# Fitting a minibinder to a Bacillus RNase H domain

The site on this RNase H type-1 domain-containing protein from the Bacillus cereus group posed a problem of mixed chemistry. A helix displayed isoleucine and methionine side chains among lysines and arginine, next to strands and a charged loop. A binder had to cover the nonpolar surface without stripping water from polar groups and leaving them unpaired.

Target sequence: MFRYSIREIMIRKIKNMYICHCDASYNESEKTGSMGLVVFDRDNQVCLKQSKKLGQNIVTSLHAELLALNESLLVLKSMNMKDVLVNIDQRGIVNKINESKYLKSKHKEVYKPIMDEITYNLQSLEAELAWVHRNKNKIADKLSR

Starting minibinder, 63 residues: SEERFWRIMRRLLPPDEYELARRQPRVADQVWRYFARTLRRELRSGEFDNEFDTAELMRELDA

Structure prediction before any mutation:
């Protein structure tokens, strides 16, 4: 049976990785939000940009961030994209998702099902979720406004 | 630690591919963890136990 060497596996991962950035904007008075999504291919070229409305009845900025992240994952799934590193500038979400924990909040019943869906979609994509500083998320931020 | 991860990768990759991996400029401080997670998964698989002391490599990666 043919098997890849560890060198080949690591090289494939490095060469074929897509880098995704996503962000949300939130209008508290209107309870609406928008998302921004940008994806870079292995050559550092933008292969996807998207702006999208997140709908209504959004109760916090964190709620908007979770919706934006999940919607971004659904877009990536619709494109059959694999080997994706997904970056957001909200450290709390990243830490809780990666630790298989939930955000502690009076809004936990709103957050929990979205976080479960995010976890499922990350696994389906074989994707990883990471934190980036806000100054490295400016394209996604602009797209979300 | 990130330093230990890249030491292991220098042993595993040809120099040109090592330099390419080190120079992934669009990724944040956590990219090495993403690759380290992949490396750990493969070392745990048992498929490379005859080629490497995989337990030693995993201990080095975790230190």
């Amino acid at each position: 049976m043919f098997r890849y060497s560890i060198r080949e596996i690591m090289i494939r991962k490095i060469k074929n990785m897509y880098i995704c950035h996503c962000d949300a904007s939130y209008n508290e008075s209107e309870k609406t939000g928008s998302m921004g999504l940008v994806v870079f291919d292995r050559d550092n070229q933008v292969c996807l940009k998207q702006s999208k409305k997140l709908g209504q009845n959004i109760v916090t900025s964190l709620h908007a961030e979770l919706l934006a992240l999940n919607e971004s994952l659904l877009v990536l799934k619709s494109m059959n994209m694999k080997d994706v590193l997904v970056n957001i500038d909200q450290r709390g979400i990243v830490n809780k998702i990666n630790e298989s924990k939930y955000l502690k909040s009076k809004h936990k019943e709103v957050y929990k099902p979205i976080m479960d869906e995010i976890t499922y979609n990350l696994q389906s994509l074989e994707a990883e979720l990471a934190w980036v500083h806000r100054n490295k998320n400016k394209i996604a931020d602009k797209l979300s406004r | 630690s990130e330093e230990r991860f890249w030491r292991i990768m220098r042993r595993l990759l040809p120099p040109d591919e090592y330099e390419l991996a080190r120079r992934q400029p669009r990724v944040a401080d956590q990219v090495w963890r993403y690759f380290a997670r992949t490396l750990r998964r493969e070392l745990r698989s048992g498929e490379f136990d005859n080629e490497f002391d995989t337990a030693e490599l995993m201990r080095e990666l975790d230190a």

All structures and outcomes here were computed, with each verdict resting on a prediction model's score for the interface and none on an experiment.

## 1. L12E + L20F + R37S

This variant was inferior by the score, so the starting design remained the running best. Binder Leu12 and Leu20 had only grazed the target, while Arg37 in helix 3 had formed a salt bridge with target Glu128. Serine cannot replace that charge pairing, but the model could not place the variant reliably, and no single substitution could be blamed.

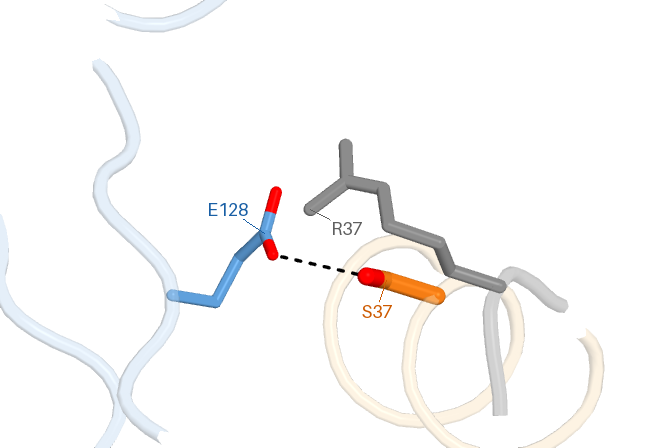
R37S beside target Glu128, with the old side chain in gray, the new one in orange and the target in blue. These views use one predicted model apiece and draw its polar contacts as dashes; the description keeps to bonds found in a majority of the models.

## 2. F48V

F48V was predicted to bind more tightly and became the running best. In a binder loop, Phe48 had rested against target Ser5 and Ile6, whereas valine met target Ile9. Elsewhere, binder Leu20 picked up target Ile14 and binder Pro25 reached target Ile19 and Asn44, although some other contacts lapsed. The smaller hydrophobic side chain may have let the whole binder settle differently.

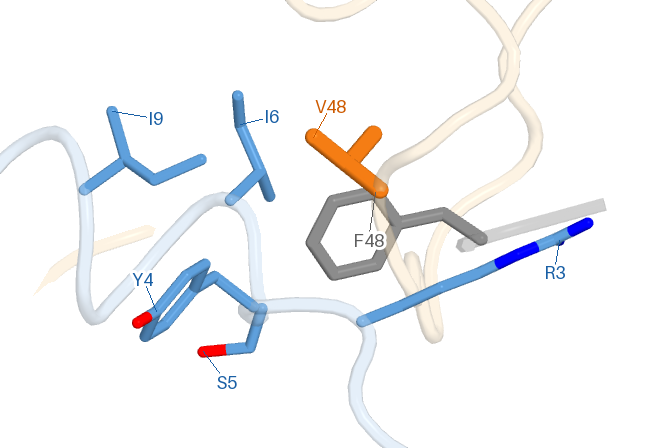
F48V with target Arg3, Tyr4, Ser5, Ile6 and Ile9.

## 3. Q30S

Predicted binding weakened with Q30S, and it was set aside. Gln30 in binder helix 3 had packed against target Ala130, and serine exchanged that contact for a hydrogen bond to target Asn87. In this background, the new bond apparently did not repay the lost packing.

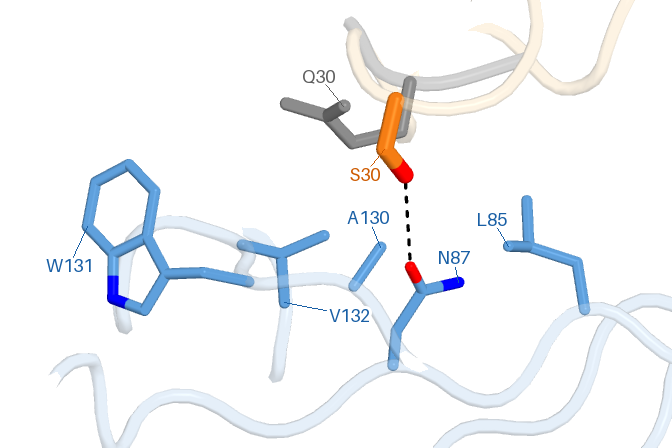
Q30S among target Leu85, Asn87, Ala130, Trp131 and Val132.

## 4. Q24R

By the score, Q24R was far inferior to the running best and was dropped. Gln24 in binder helix 2 had made only glancing contact with target Ile14 and Arg42. A longer, charged side chain may have been hard to accommodate in this design, but no dependable complex was available to show why.

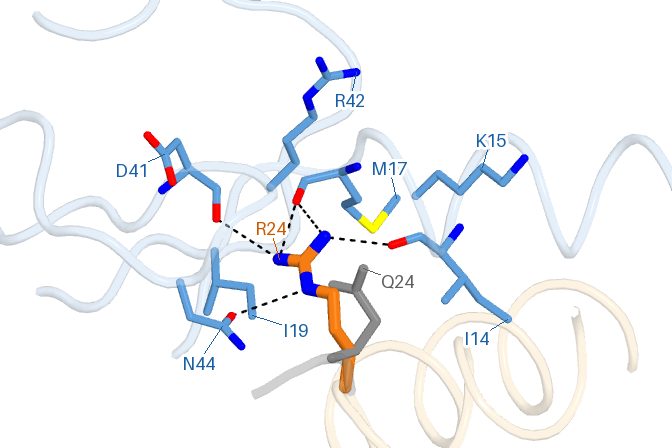
Q24R near target Ile14, Met17, Asp41, Arg42 and Asn44.

## 5. P14R + L20Y + D49T

This combination was about level with the running best and was not kept. Binder Tyr20 retained leucine's contact with target Ile14 and added target Lys15. Binder Arg14 packed against target Arg7 as proline had, but brought like charges together. At binder position 49, the main-chain hydrogen bonds to target Tyr4 and Ile6 survived. Gains and costs may have cancelled.

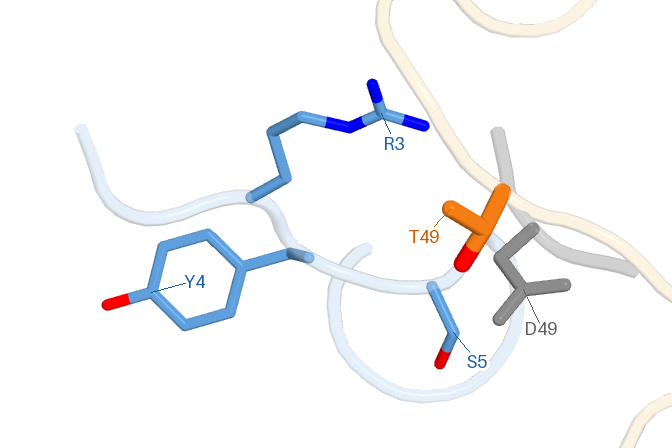
D49T alongside target Arg3, Tyr4 and Ser5.

## 6. D49T

Alone, D49T was predicted to bind more weakly and was rejected. The binder loop kept its backbone bonds to target Tyr4 and Ile6, and threonine added contact with target Phe2, while binder Pro25 lost target Ile19. These changes did not clearly explain the decline. The result did suggest that the other substitutions in variant 5 had together offset a cost.

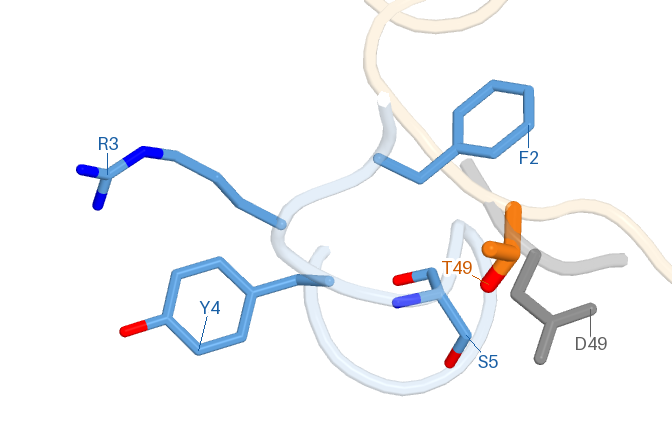
D49T with target Phe2, Arg3, Tyr4 and Ser5.

## 7. Q30S + Y34S + M58L

This variant was far superior by the score, and all three substitutions were carried forward. In binder helix 3, Tyr34 had lain against target Met17, Leu85 and Glu128. Ser34 still touched Leu85 but hydrogen-bonded to target Lys13 and Glu128. A turn away, binder Ser30 again bonded to target Asn87. Binder Thr38 also gained a hydrogen bond to target Lys13, while binder Arg41 lost both its unfavorable proximity to that lysine and its salt bridge to target Glu128.

Since Q30S alone had hurt, one plausible reading was that shortening both side chains let the helix sit better against these polar groups. Position 58 in binder helix 4 had no persistent target contact before or after, though an indirect contribution could not be excluded.

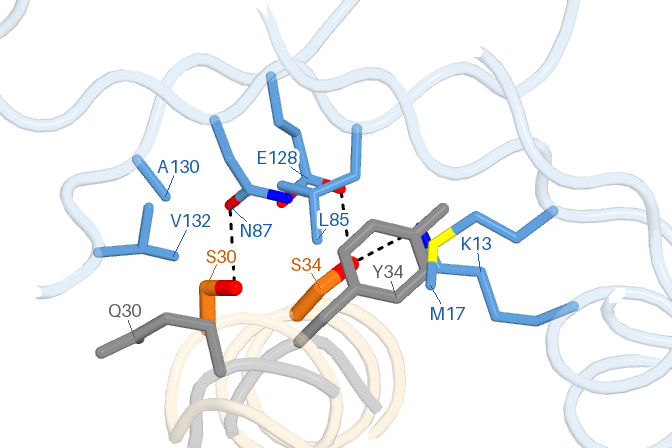
Y34S and Q30S facing target Lys13, Met17, Leu85, Asn87 and Glu128.

## 8. P14R + L20Y + T38F

Much weaker binding was predicted for this set, which was discarded. Thr38 in binder helix 3 had both packed against target Met10 and Lys13 and hydrogen-bonded to the lysine. Phenylalanine extended the packing to target Ile9 but gave up that bond. Binder Arg14 again sat near the like charge of target Arg7, and binder Tyr20 bonded to the backbone of target Arg42. Because P14R + L20Y had been tolerated in variant 5, T38F was the likeliest cause, although the background had changed.

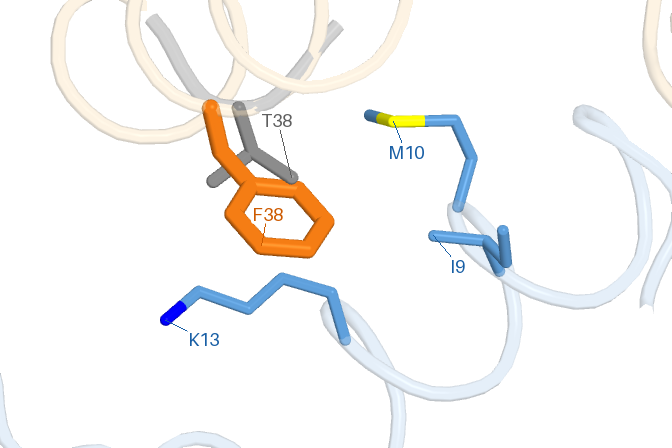
T38F against target Ile9, Met10 and Lys13.

## 9. V27E + S34R + E42R

The result was far inferior by the score, leaving the running best unchanged. Binder Val27 had contacted target Lys136, binder Glu42 had leaned on target Ile9, and binder Ser34 had linked target Lys13 and Glu128. Arginine at position 34 would put bulk and positive charge beside Lys13. That explanation remained conjecture, since three residues changed and the model found no convincing binding arrangement.

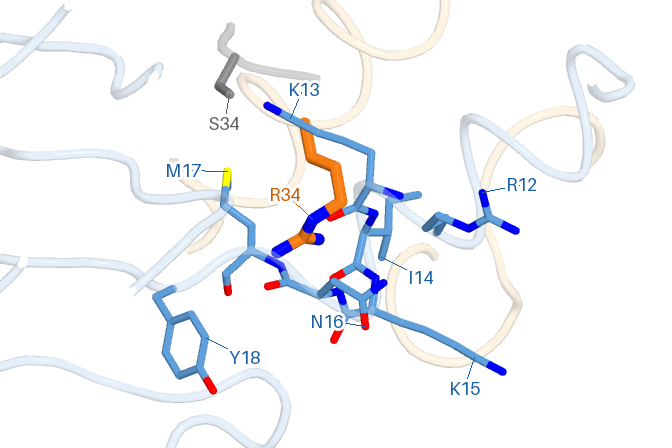
S34R, with the variant laid onto the earlier design's pose, near target Lys13, Ile14 and Met17.

## 10. L20Y + Q24R + T54A

These substitutions were predicted to tighten binding and gave the new running best. Binder Gln24 had by now acquired a hydrogen bond to the backbone of target Arg42. Arg24 went further, bonding to the backbones of target Ile14, Met17, Asp41 and Arg42, and to target Asn44. Arginine suits such a site because its guanidinium group can donate to several carbonyl oxygens at once.

Binder Tyr20 kept leucine's contact with target Lys15, added target Ile14 and bonded to the target Arg42 backbone. Binder Val27 gained packing with target Ile19 and Phe40, while position 54 in helix 4 stayed off the interface. Q24R had fared badly in variant 4, so its value probably depended on Tyr20, the remodelled helix 3, or both. None of the three substitutions was isolated in this background.

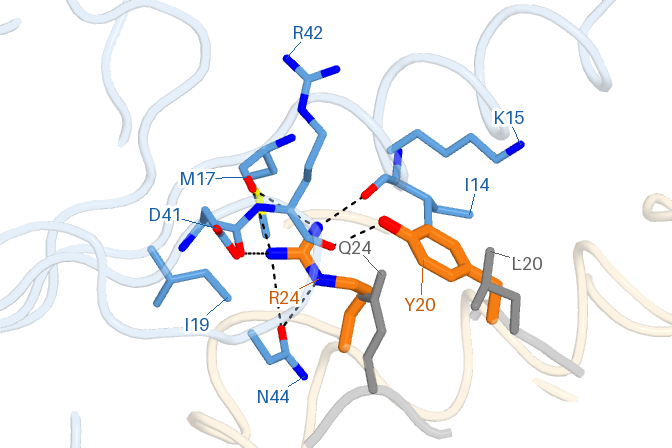
Q24R and L20Y with target Ile14, Lys15, Met17, Asp41, Arg42 and Asn44.

## 11. E17V

E17V was predicted to bind far more weakly and was not retained. Glu17 in binder helix 2 had packed against target Ile11 and formed a salt bridge with target Lys15. Valine touched both of these and target Ile14, but the binder shifted, and its Leu13, Pro14 and Ala21 lost their previous partners. The charge pair may have helped hold the binder in register, a job that extra nonpolar contact could not do.

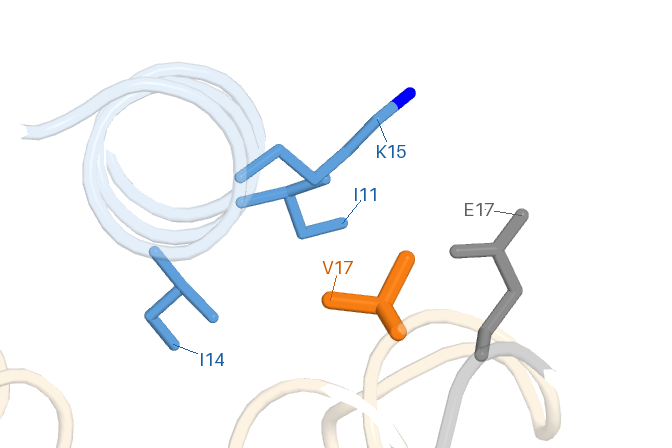
E17V next to target Ile11, Ile14 and Lys15.

## 12. V48W

Tryptophan was inferior by the score, so valine stayed. Binder Val48 now rested on target Ile6, and Trp48 spread across target Arg3, Ser5 and Ile6, while binder Glu51 lost its salt bridge to target Arg7. Together with variant 2, this suggested that a large aromatic ring suited the loop less well than a compact side chain.

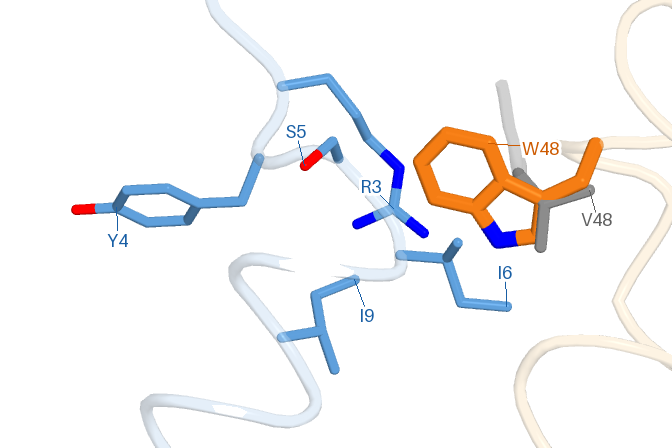
V48W with target Arg3, Tyr4, Ser5, Ile6 and Ile9.

## 13. M9L + L12F + L13W

Predicted binding fell sharply, and the variant was dropped. In and just beyond binder helix 1, Met9 had packed with target Met10, Leu12 had made a backbone hydrogen bond to target Arg7, and Leu13 had covered target Ile11. The larger rings may have crowded the target helix or disturbed the binder's fold, but the modelled complex was too uncertain to tell.

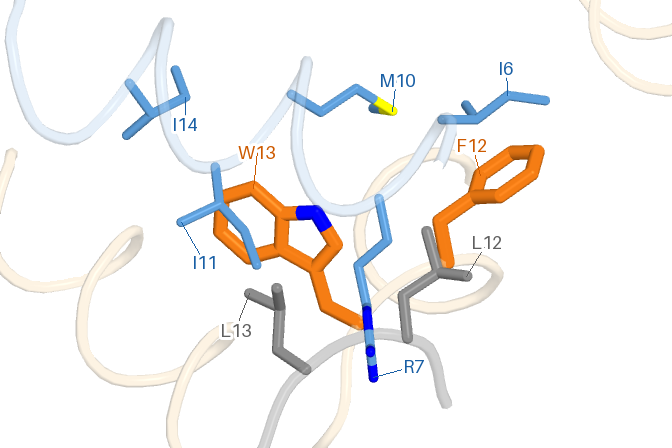
L13W and L12F near target Ile6, Arg7, Met10, Ile11 and Ile14.

## 14. E17L + L39A + E51L

This set was far inferior by the score and went no further. It removed the charges that had paired binder Glu17 with target Lys15 and binder Glu51 with target Arg7. It also truncated Leu39 in binder helix 3, which had covered target Ile6 and Met10. Any of these losses could have mattered, and the variant had no trustworthy placement on the target.

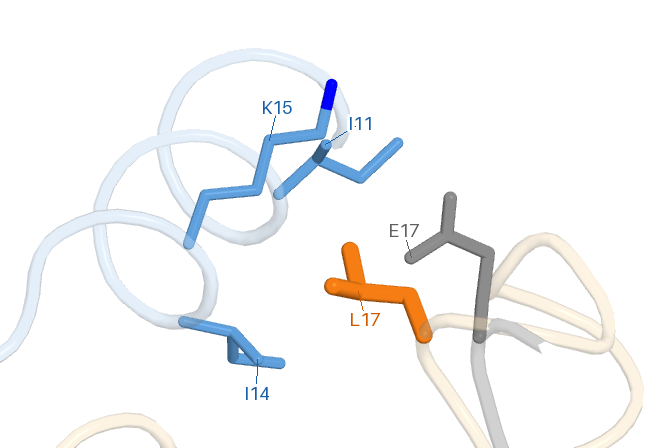
E17L beside target Ile11, Ile14 and Lys15.

## 15. F35Q

F35Q gave much weaker predicted binding, so phenylalanine was kept. From binder helix 3, its ring had spanned target Lys13, Ile14 and Met17, whereas glutamine reached only Ile14. Binder Arg24 also lost its backbone hydrogen bond to target Asn44. A flexible polar amide was probably a poor cover for this largely nonpolar patch, and new contacts elsewhere did not compensate.

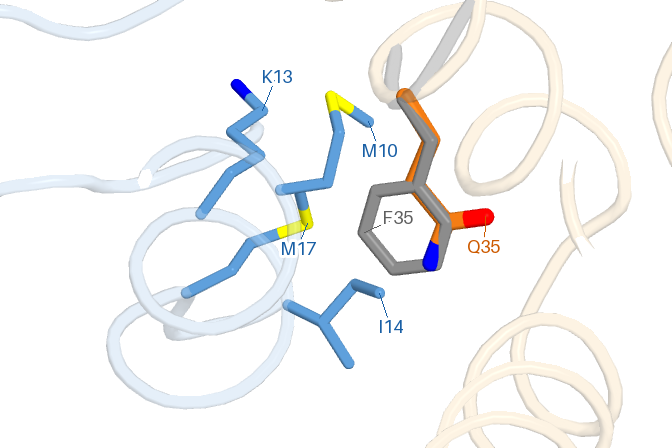
F35Q among target Met10, Lys13, Ile14 and Met17.

## 16. E17S + E42I + E47K

Against the running best, this variant was far inferior by the score and was rejected. Binder Ser17 lost the salt bridge to target Lys15 and scarcely reached target Ile11. Binder Ile42 kept target Ile9 but lost target Ile6, while Lys47 in the binder loop gained packing and a main-chain hydrogen bond with target Tyr4. Removing three acidic residues may also have been costly opposite a helix rich in positive charge.

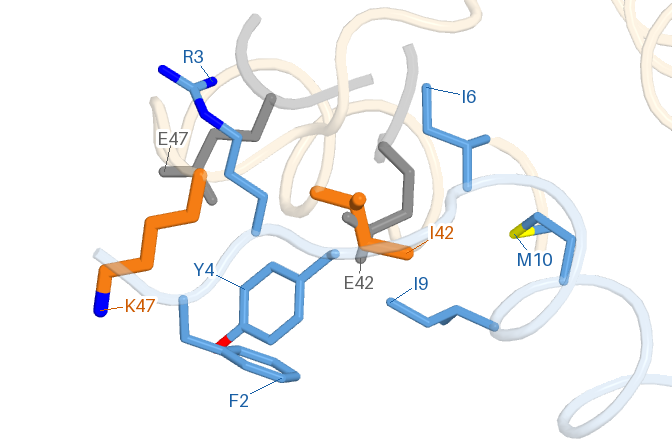
E42I and E47K with target Arg3, Tyr4, Ile6, Ile9 and Met10.

## 17. Y20L + R24E + R26K

The variant was predicted to bind far more weakly and was not adopted. Binder Leu20 held only target Ile14, losing tyrosine's contacts with target Lys15 and Arg42. Binder Glu24 made no lasting contact, consistent with a carboxylate being unable to donate hydrogen bonds to backbone carbonyls. Binder Arg26 had merely brushed target Asn44 and lysine made no regular contact, so the losses at positions 20 and 24 were the more likely cause.

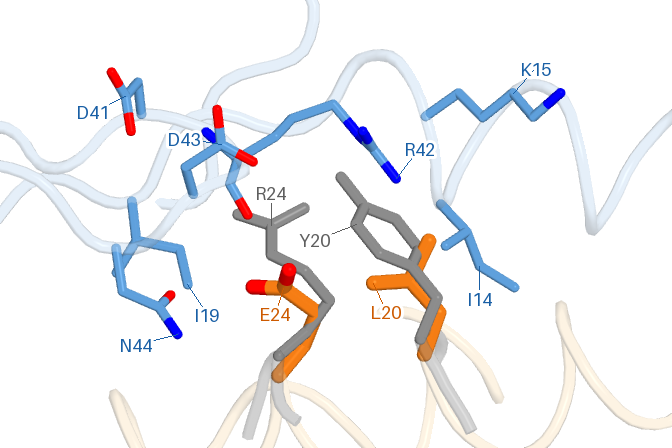
R24E and Y20L near target Ile14, Lys15, Asp41, Arg42 and Asn44.

## The best design and what the target wanted

Variant 10 was the overall best, carrying L20Y + Q24R + Q30S + Y34S + F48V + T54A + M58L. It was far superior to the start by the score, and its interface was modelled with confidence.

Final sequence: SEERFWRIMRRLLPPDEYEYARRRPRVADSVWRSFARTLRRELRSGEVDNEFDAAELLRELDA

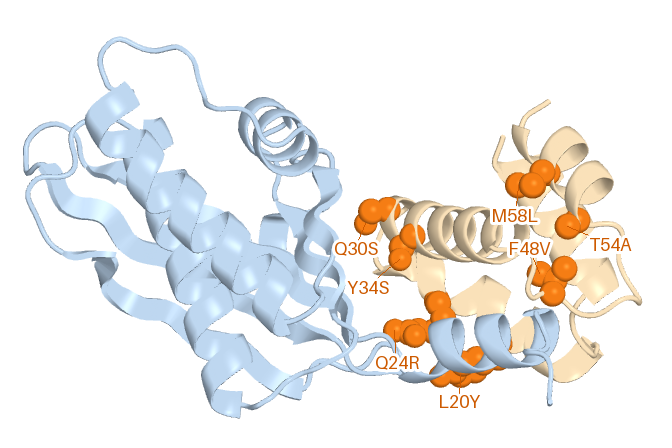
The whole final complex, with the target in pale blue, the binder in pale orange and side chains that differ from the start as orange spheres.

The predictions favored nonpolar cover along the target helix. Binder Phe35 over target Ile14 and Met17 had the clearest support, with binder Met9, Leu13, Leu39 and Leu43 extending that surface. Binder position 48 did better with compact valine than with either aromatic residue tried.

Around this core, the predictions favored small hydroxyl side chains at binder positions 30, 34 and 38, facing target Asn87, Glu128 and Lys13. They also favored binder Tyr20 and Arg24 as donors to exposed target backbone. These were best treated as combinations, since Ser30 and Arg24 had each been inferior when introduced alone. An acid at binder position 17, opposite target Lys15, was strongly preferred, while the salt bridges from binder Arg37 and Glu51 were never tested separately.

The changes to avoid, by these predictions, were making binder position 35 polar or replacing Glu17. Less certainly, they included adding bulk at binder positions 12, 13, 34 or 38 and reversing the charge at 24. Touching more of the target did not by itself make a design better when a well-placed polar interaction was lost in exchange.